User: The target is an arsenic metallochaperone ArsD family protein from Macrococcus.

Target sequence: MLVIYEDLSTVSDSDRFNIAMMINQLEQNHIEVTHYDIHEQPEAFNDPIKEIMQTEELPITVMNGEVIKTSAYLTQEEAGELIIVNQLHGIGKRCTTEGCH

Starting antibody Fv, numbered sequentially along each chain: VH: DVQLQESGPSLVKPSQTLSLTCSVTGDTSNINGVSWIRKFPGNRLEYMGYVSDDGDRFYNPSLKSRISITRDTSKNQYYLDLNSVTTEDTATYYCANPNLEYWGQGTLVTVSA VL: DIVLTQSPATLSVTPGNSVSLSCRASQSVNRLLHWYQQKSHESPRLLIKAMGKLASGIPSRFSGSGSGTDFTLSINSVETEDFGMYFCQQGLYLPFTFGGGTKLEIK

Predicted structure:
């Protein structure tokens, strides 16, 4: 499960479309995406996320409880790499957006 | 100050391919792709899909086996092909920018024998 | 796909009165909901873009409110040029989806 902590009021209309594309790619590949906007669901921003926000900007993307990106959304290329990593976790290999280990 | 204009046939026979062109003119600096939308008789709107200037594509799953959206970046033209049409594809077809702020005038396409 | 349900289907109003049009989403779309006006023989015209913002050139008698699943388009003091169809559209998830429309007509 992937969670995005964001501030949609600062996102341009063009970027919103690109975000919708990235999310669609993840969900088509069975990665469920949850969005929390700081103005709409402020209660979802727990103490760990608030602590990260002291030094990092939104958006903050969390995959299975682990922060994987801050201060920018995933690109479609990064989402594709994450899909590959997620599939390999199911077969015992570990890969990150930086490569397989 | 941007203009989008649909063009193509107004009548297509069943089983043929519907082919439309969207021409983009004027201040194109904020146009980085085109979405296609259609409006059926009875006022139902359907988002068909999109192509970006970078070549990224999305097709509505309801149309995925029949639809192709392409572009010619040298001409500021975007193309919709819808294969194997039936009378259920009769609609007014629009092109728009990706986030649907600027729409063309629309073109009515009738699918009839 | 996210279903948008607009109500009422038809709304009759005397010019000068105010109206509210409803759009309900089958799941939360946060505040990424657009409103369009379409008059006879015209293309859709964007009225309210995401985050409840007025689109360029739209009179201030139009306003959008709501978040999550329940959204409202308000028209304060309806004018004769306001009659026509109104559609909502969600812009958070692909494919983008539209409501079935509300026809605003003279009473």
């Amino acid at each position: 499960m992937l969670v995005i902590y964001e501030d949609l009021s600062t996102v341009s209309d063009s970027d919103r479309f690109n975000i919708a594309m990235m999310i669609n790619q993840l969900e088509q590949n069975h990665i469920e995406v949850t969005h929390y906007d700081i103005h709409e669901q402020p209660e979802a921003f727990n103490d760990p996320i608030k602590e990260i926000m002291q030094t990092e900007e939104l958006p903050i993307t969390v995959m299975n409880g682990e922060v994987i990106k801050t201060s920018a959304y995933l690109t479609q290329e990064e989402a594709g790499e994450l899909i590959i990593v997620n599939q390999l976790h199911g077969i015992g290999k570990r890969c990150t957006t930086e490569g397989c280990h | 100050d941007v203009q989008l204009q649909e063009s193509g046939p107004s009548l297509v026979k069943p089983s043929q391919t519907l082919s439309l062109t969207c021409s983009v003119t004027g201040d194109t600096s904020n146009i980085n792709g085109v979405s296609w939308i259609r409006k059926f008789p009875g006022n139902r709107l359907e988002y068909m899909g999109y192509v970006s200037d970078d070549g990224d594509r999305f097709y509505n799953p309801s149309l995925k086996s029949r639809i192709s959206i392409t572009r010619d970046t040298s001409k500021n033209q975007y193309y919709l092909d819808l294969n194997s049409v039936t009378t259920e594809d009769t609609a007014t077809y629009y092109c728009a920018n990706p986030n649907l702020e600027y729409w063309g005038q629309g073109t009515l396409v009738t699918v009839s024998a | 796909d996210i279903v948008l349900t607009q109500s009422p289907a038809t709304l009759s109003v005397t010019p000068g009165n105010s109206v509210s049009l409803s759009c309900r989403a089958s799941q939360s779309v946060n505040r990424l909901l657009h409103w369009y006006q379409q008059k006879s023989h015209e293309s859709p015209r964007l009225l309210i873009k995401a985050m409840g913002k007025l689109a360029s050139g739209i009179p201030s008698r139009f306003s959008g409110s709501g978040s999550g699943t329940d959204f409202t388009l308000s028209i304060n003091s309806v004018e004769t040029e306001d009659f026509g169809m109104y559609f909502c559209q969600q812009g958070l998830y692909l494919p983008f989806t539209f409501g079935g429309g509300t026809k605003l007509e003279i009473k």

Model: Every structure and binding outcome here is predicted by modelling rather than measured.

User: Is heavy-chain F58M with E101I beneficial, detrimental or neutral?

Model: Neutral, by prediction. Heavy-chain Phe58 lies against the target's Met21 and Asn24, while methionine reaches only Met21. Ile101 removes a negative charge near the target's Asp13 but makes no lasting contact. Small gains and losses may cancel, and the starting design remains the parent sequence.

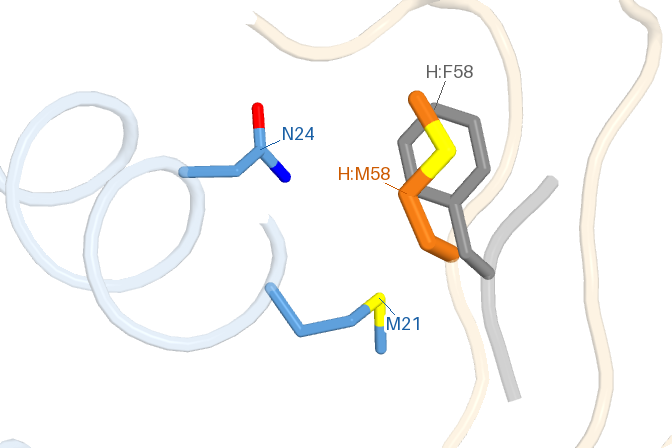
Heavy-chain F58M beside target Met21 and Asn24, with the old side chain gray, the new one orange and target residues blue. Dashes in these pictures mark polar contacts in a single prediction; the text goes by what most predictions agree on, which may be fewer bonds.

User: Does light-chain R31P with L92M make a better binder?

Model: No, a poorer one is predicted, with no reliable placement on the target. Proline gives up Arg31's salt bridge to the target's Glu40 and may distort CDR-L1. Leu92 only grazes target Ala20 and His35, so the arginine seems the likelier loss.

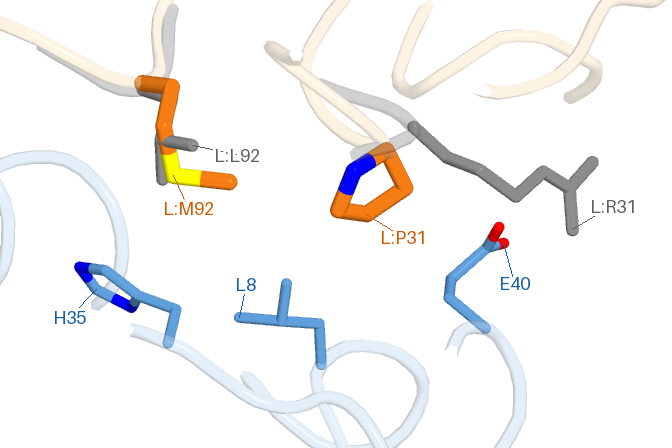
Light-chain R31P and L92M, overlaid on the parent's pose, near target Leu8, His35 and Glu40.

User: What's the binding outcome of light-chain R31Y with L32Y?

Model: A predicted reduction, and the pose is uncertain. Tyrosine cannot replace Arg31's charge pairing with the target's Glu40, and a larger ring displaces Leu32 from its place against target Leu8 and Arg16. This variant cannot separate the two effects.

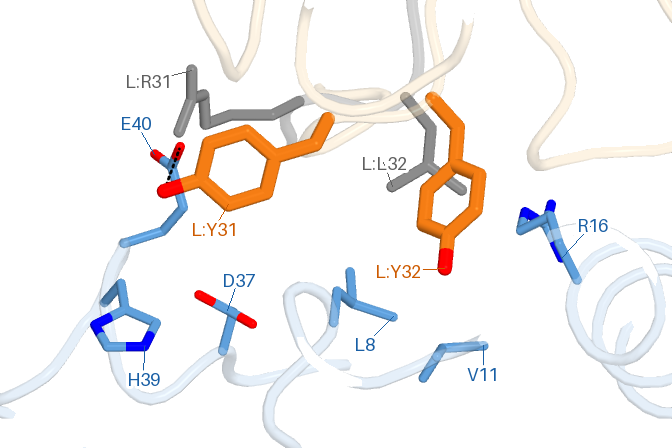
Light-chain R31Y and L32Y near target Leu8, Arg16 and Glu40.

User: Would light-chain M51F with L92Y hurt binding?

Model: No, it is expected to help. In CDR-L2, Phe51 keeps methionine's contacts with the target's Leu8 and Ser9 and adds Arg16. In CDR-L3, Tyr92 rests against target Leu8, where leucine hardly engaged the target at all. The rings plausibly cover this patch better, although light-chain Asn30 loses its hydrogen bond to target Gln41. Both swaps enter the parent sequence.

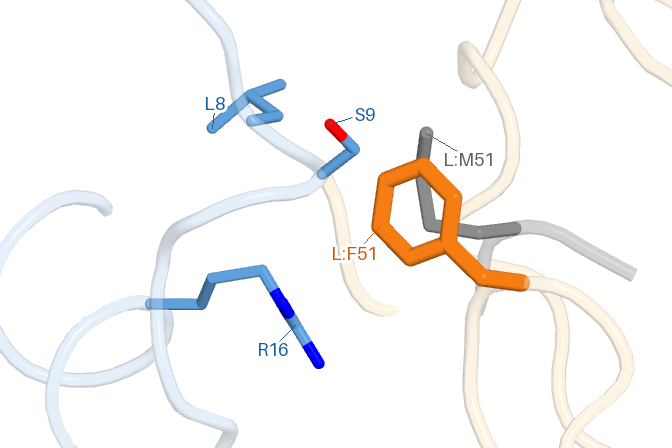
Light-chain M51F beside target Leu8, Ser9 and Arg16.

User: Which label fits light-chain K49Y: beneficial, detrimental or neutral?

Model: Strongly detrimental, in the prediction, leaving no dependable pose. Lys49 is a framework residue, yet it forms a salt bridge with the target's Asp13. Tyrosine is uncharged and bulkier, so lost attraction, crowding or both could be responsible.

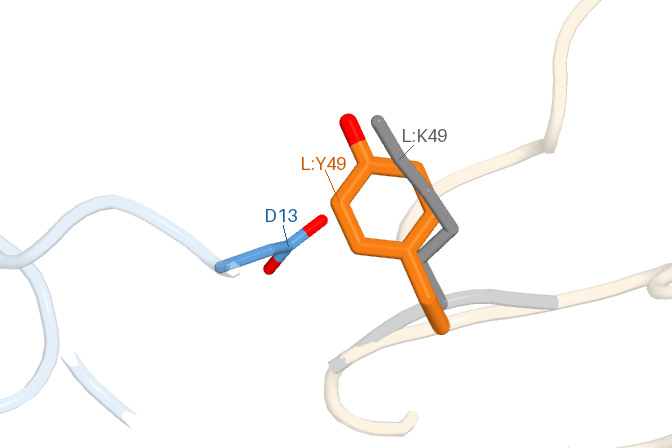
Light-chain K49Y, overlaid on the parent's pose, near target Asp13.

User: Is the light-chain N30G and Y92I version a better binder than the parent sequence?

Model: No, it is predicted to be far poorer, and its placement is unclear. Asn30 touches the target's Leu8 and Glu40, and Tyr92 also meets Leu8. Removing one side chain and shortening the other probably leaves that leucine poorly covered.

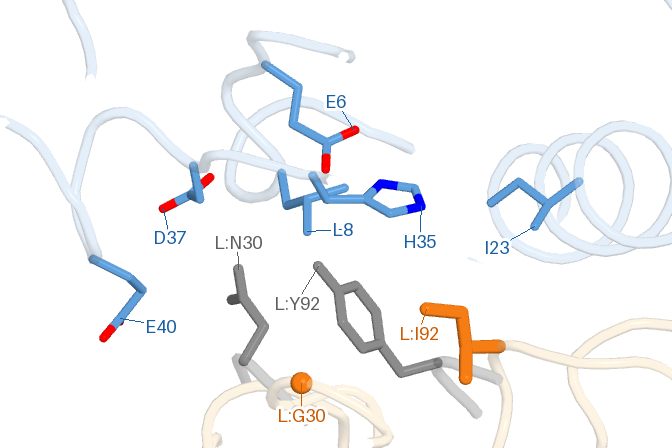
Light-chain N30G and Y92I near target Leu8, His35 and Glu40.

User: What happens to binding with light-chain A50L and Y92S?

Model: A large predicted reduction, without a trustworthy pose. Ala50 just brushes the target's Arg16, and there may be no room for leucine. Serine, meanwhile, offers little of the surface that Tyr92 presents to target Leu8.

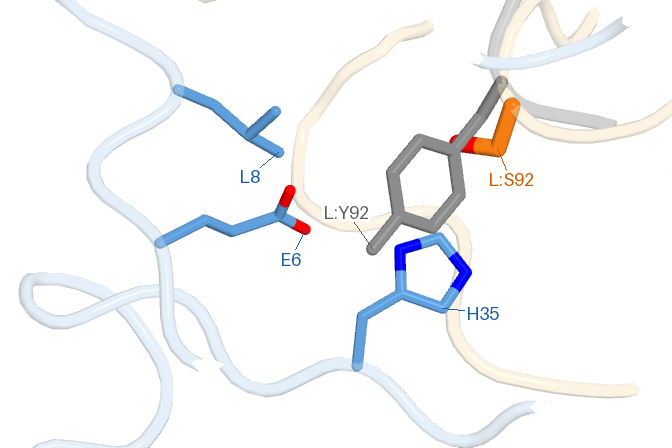
Light-chain Y92S near target Glu6, Leu8 and His35.

User: Would light-chain Y92T with L94E hurt how the binder sticks?

Model: Yes, it's predicted to hurt badly, and no clear arrangement emerges. Leu94 sits against the target's helix at Ala20, Met21 and Asn24, a largely nonpolar spot where burying glutamate would be costly. Threonine also removes the ring beside target Leu8.

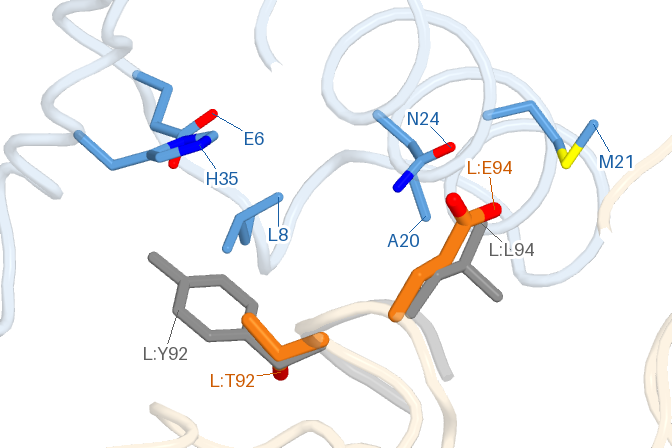
Light-chain Y92T and L94E, overlaid on the parent's pose, near target Leu8, Ala20, Met21 and Asn24.

User: How would you label light-chain F51I with Y92M?

Model: Heavily detrimental, as modelled, with the pose in doubt. Phe51 contacts the target's Leu8, Ser9 and Arg16, and Tyr92 contacts Leu8. Both replacements are hydrophobic, which suggests that this patch also needs the size or flat shape of at least one ring.

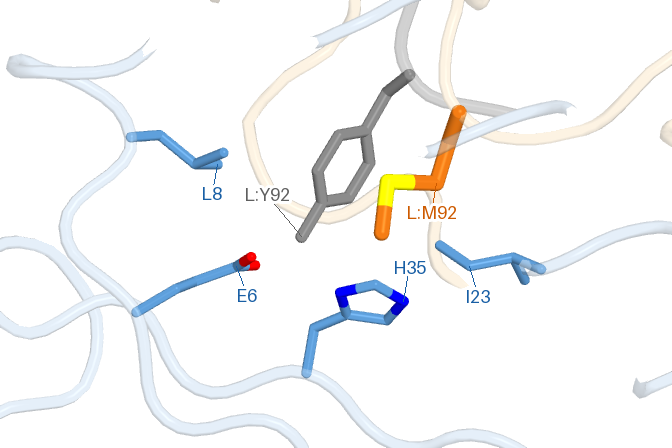
Light-chain Y92M near target Leu8, Ile23 and His35.

User: Does light-chain S28G give a better binder?

Model: No, the two are predicted to be on par. Neither serine nor glycine holds a contact with the target. Nearby, light-chain Asn30 regains its bond to target Gln41, and a hydrogen bond to target Glu40 passes from light-chain Ser67 to the Gly68 backbone. The parent sequence keeps Ser28.

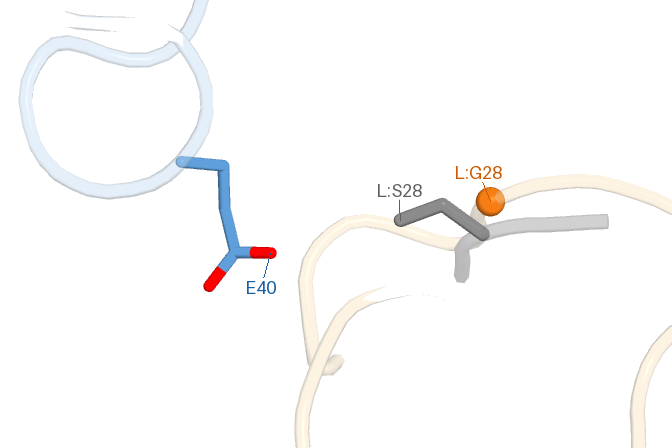
Light-chain S28G with target Glu40.

User: What's the outcome of heavy-chain P98L with light-chain N30Y?

Model: A reduction in predicted binding, with no settled pose. Pro98 in CDR-H3 leans on the target's Phe17, and leucine could alter both that fit and the loop's shape. Tyrosine may be too large for Asn30's place by target Leu8 and Glu40. Either could be the cause.

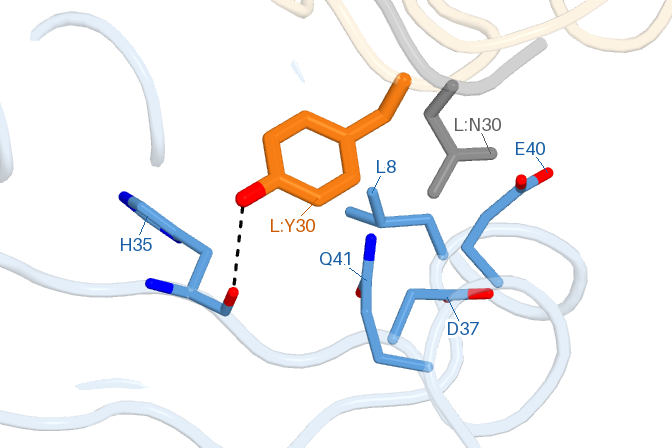
Light-chain N30Y near target Leu8, Glu40 and Gln41.

User: Would heavy-chain N99K with light-chain F96L hurt?

Model: Yes, severely, according to the prediction, and the complex is poorly defined. Asn99 skims the target's Asp13, while Phe96 lies against target Phe17. Lysine near an aspartate looks attractive and leucine stays hydrophobic, so the contacts don't explain the drop.

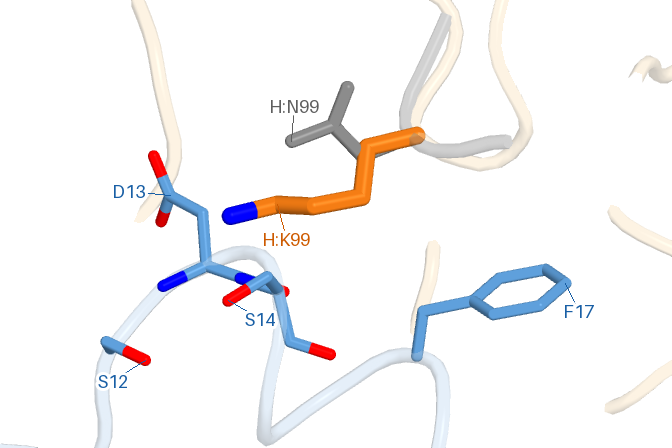
Heavy-chain N99K, overlaid on the parent's pose, near target Asp13, Ser14 and Phe17.

User: Beneficial, detrimental or neutral: heavy-chain D56Y with light-chain Y93R?

Model: Strongly beneficial, by prediction. Tyr93 has no stable contact in the parent sequence, whereas Arg93 runs along the target's Ile23 and forms a salt bridge with Glu27. Arginine's long stem and charged tip suit that pairing. In CDR-H2, Tyr56 rests on target Gln76, which aspartate scarcely reached, and light-chain Phe96 gains contact with target Ala20. The swaps share the credit and both carry forward.

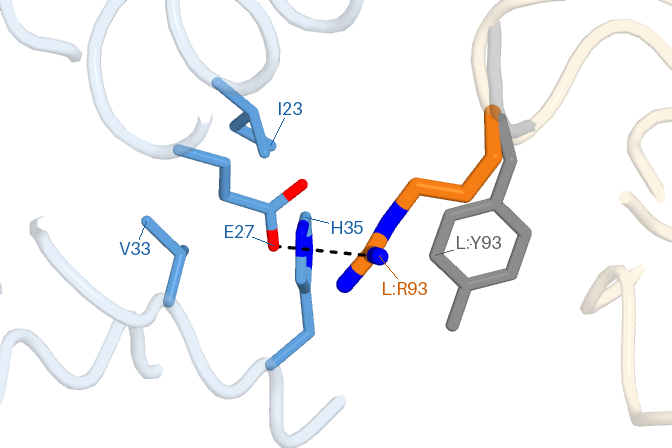
Light-chain Y93R beside target Ile23, Glu27 and His35.

User: Is light-chain F96L on its own a better binder than the new parent sequence?

Model: Yes, it's predicted to be better, and it is kept. Leu96 retains the contact with the target's Phe17 and gives up Ala20. A smaller side chain may fit more comfortably, though the contacts alone don't show why. This casts suspicion on heavy-chain N99K in the earlier pair, with the caveat that the parent sequence has since changed.

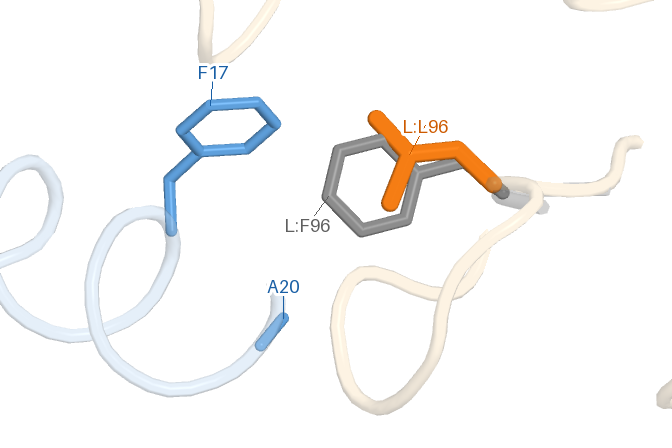
Light-chain F96L beside target Phe17 and Ala20.

User: What does heavy-chain F58S do to binding?

Model: No meaningful shift is predicted. Serine trades the ring's contacts with the target's Met21 and Asn24 for a hydrogen bond to Asn24. Together with the methionine variant, this suggests a tolerant position. Phe58 stays.

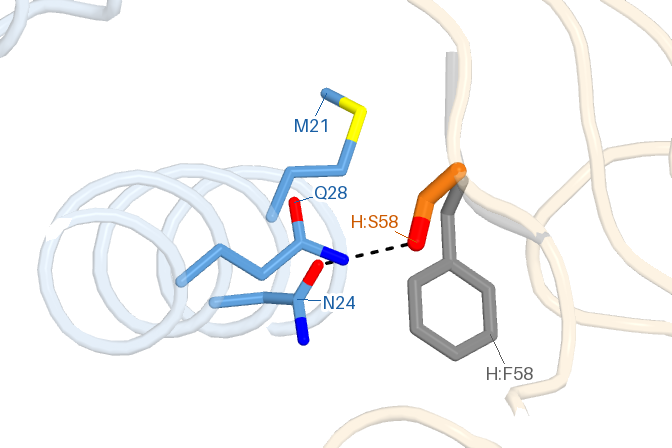
Heavy-chain F58S near target Met21, Asn24 and Gln28.

User: Would heavy-chain R57L with light-chain L32Y hurt binding?

Model: No, it is expected to help, and both swaps are kept. Tyr32 preserves leucine's contacts with the target's Leu8 and Arg16 and adds hydrogen bonds to the backbone of Leu8 and Val11. Light-chain His34 and the Ala50 backbone gain bonds to target Asp13, while light-chain Phe51 loses touch with target Leu8 and Arg16.

Heavy-chain residue 57 only grazes target Met21 either way, so tyrosine is the likelier contributor, though it is not isolated. Its earlier setback may therefore reflect R31Y, or the different surrounding sequence.

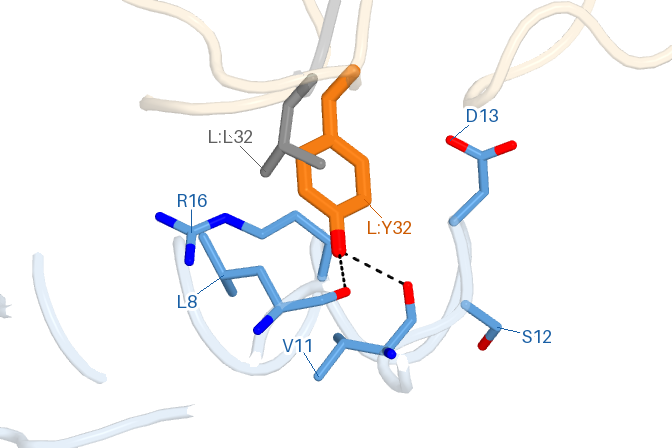
Light-chain L32Y beside target Leu8, Val11, Asp13 and Arg16.

User: Which design comes out best, and what does this target want from a binder?

Model: The best carries heavy-chain D56Y and R57L with light-chain L32Y, M51F, L92Y, Y93R and F96L. Its modelled interface is confident, and its predicted binding is far better than the starting design's.

Final sequence: VH: DVQLQESGPSLVKPSQTLSLTCSVTGDTSNINGVSWIRKFPGNRLEYMGYVSDDGYLFYNPSLKSRISITRDTSKNQYYLDLNSVTTEDTATYYCANPNLEYWGQGTLVTVSA VL: DIVLTQSPATLSVTPGNSVSLSCRASQSVNRYLHWYQQKSHESPRLLIKAFGKLASGIPSRFSGSGSGTDFTLSINSVETEDFGMYFCQQGYRLPLTFGGGTKLEIK

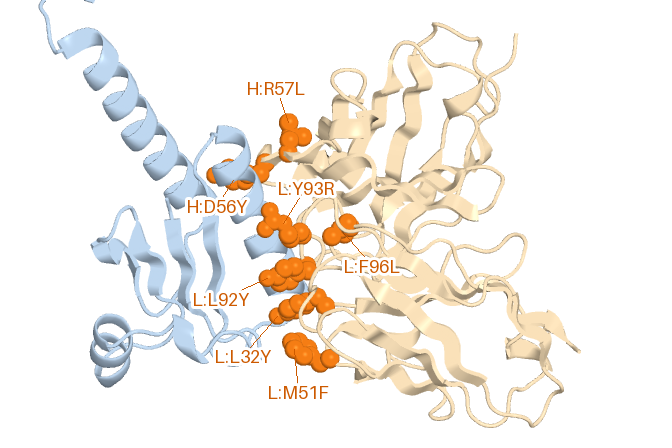
The final complex, with the target pale blue, the binder pale orange and side chains that differ from the start as orange spheres.

The predictions favor nonpolar cover for the target's Phe17, Ala20 and Met21, supplied by heavy-chain Tyr50 and Pro98 and light-chain Leu94 and Leu96. Around target Leu8, Ser9 and Arg16, they favor aromatic rings at light-chain 32, 51 and 92, with Tyr32 also bonding to the target's backbone. Heavy-chain Tyr56 adds a ring against target Gln76.

The target's acidic residues appear to want positive charges or hydrogen-bond donors from the light chain: Arg93 for Glu27, Asn30 for Glu40, and His34 and the Ala50 backbone for Asp13. Light-chain Lys49 and Arg31 also look worth keeping, although their early salt bridges are not evident in the final model.

Heavy-chain 58 and light-chain 28 tolerate the swaps tried. The predictions argue against tyrosine at light-chain 49 and, less firmly because the swaps came in pairs, against losing the ring at light-chain 92, a negative charge at light-chain 94, leucine at light-chain 50 and lysine at heavy-chain 99.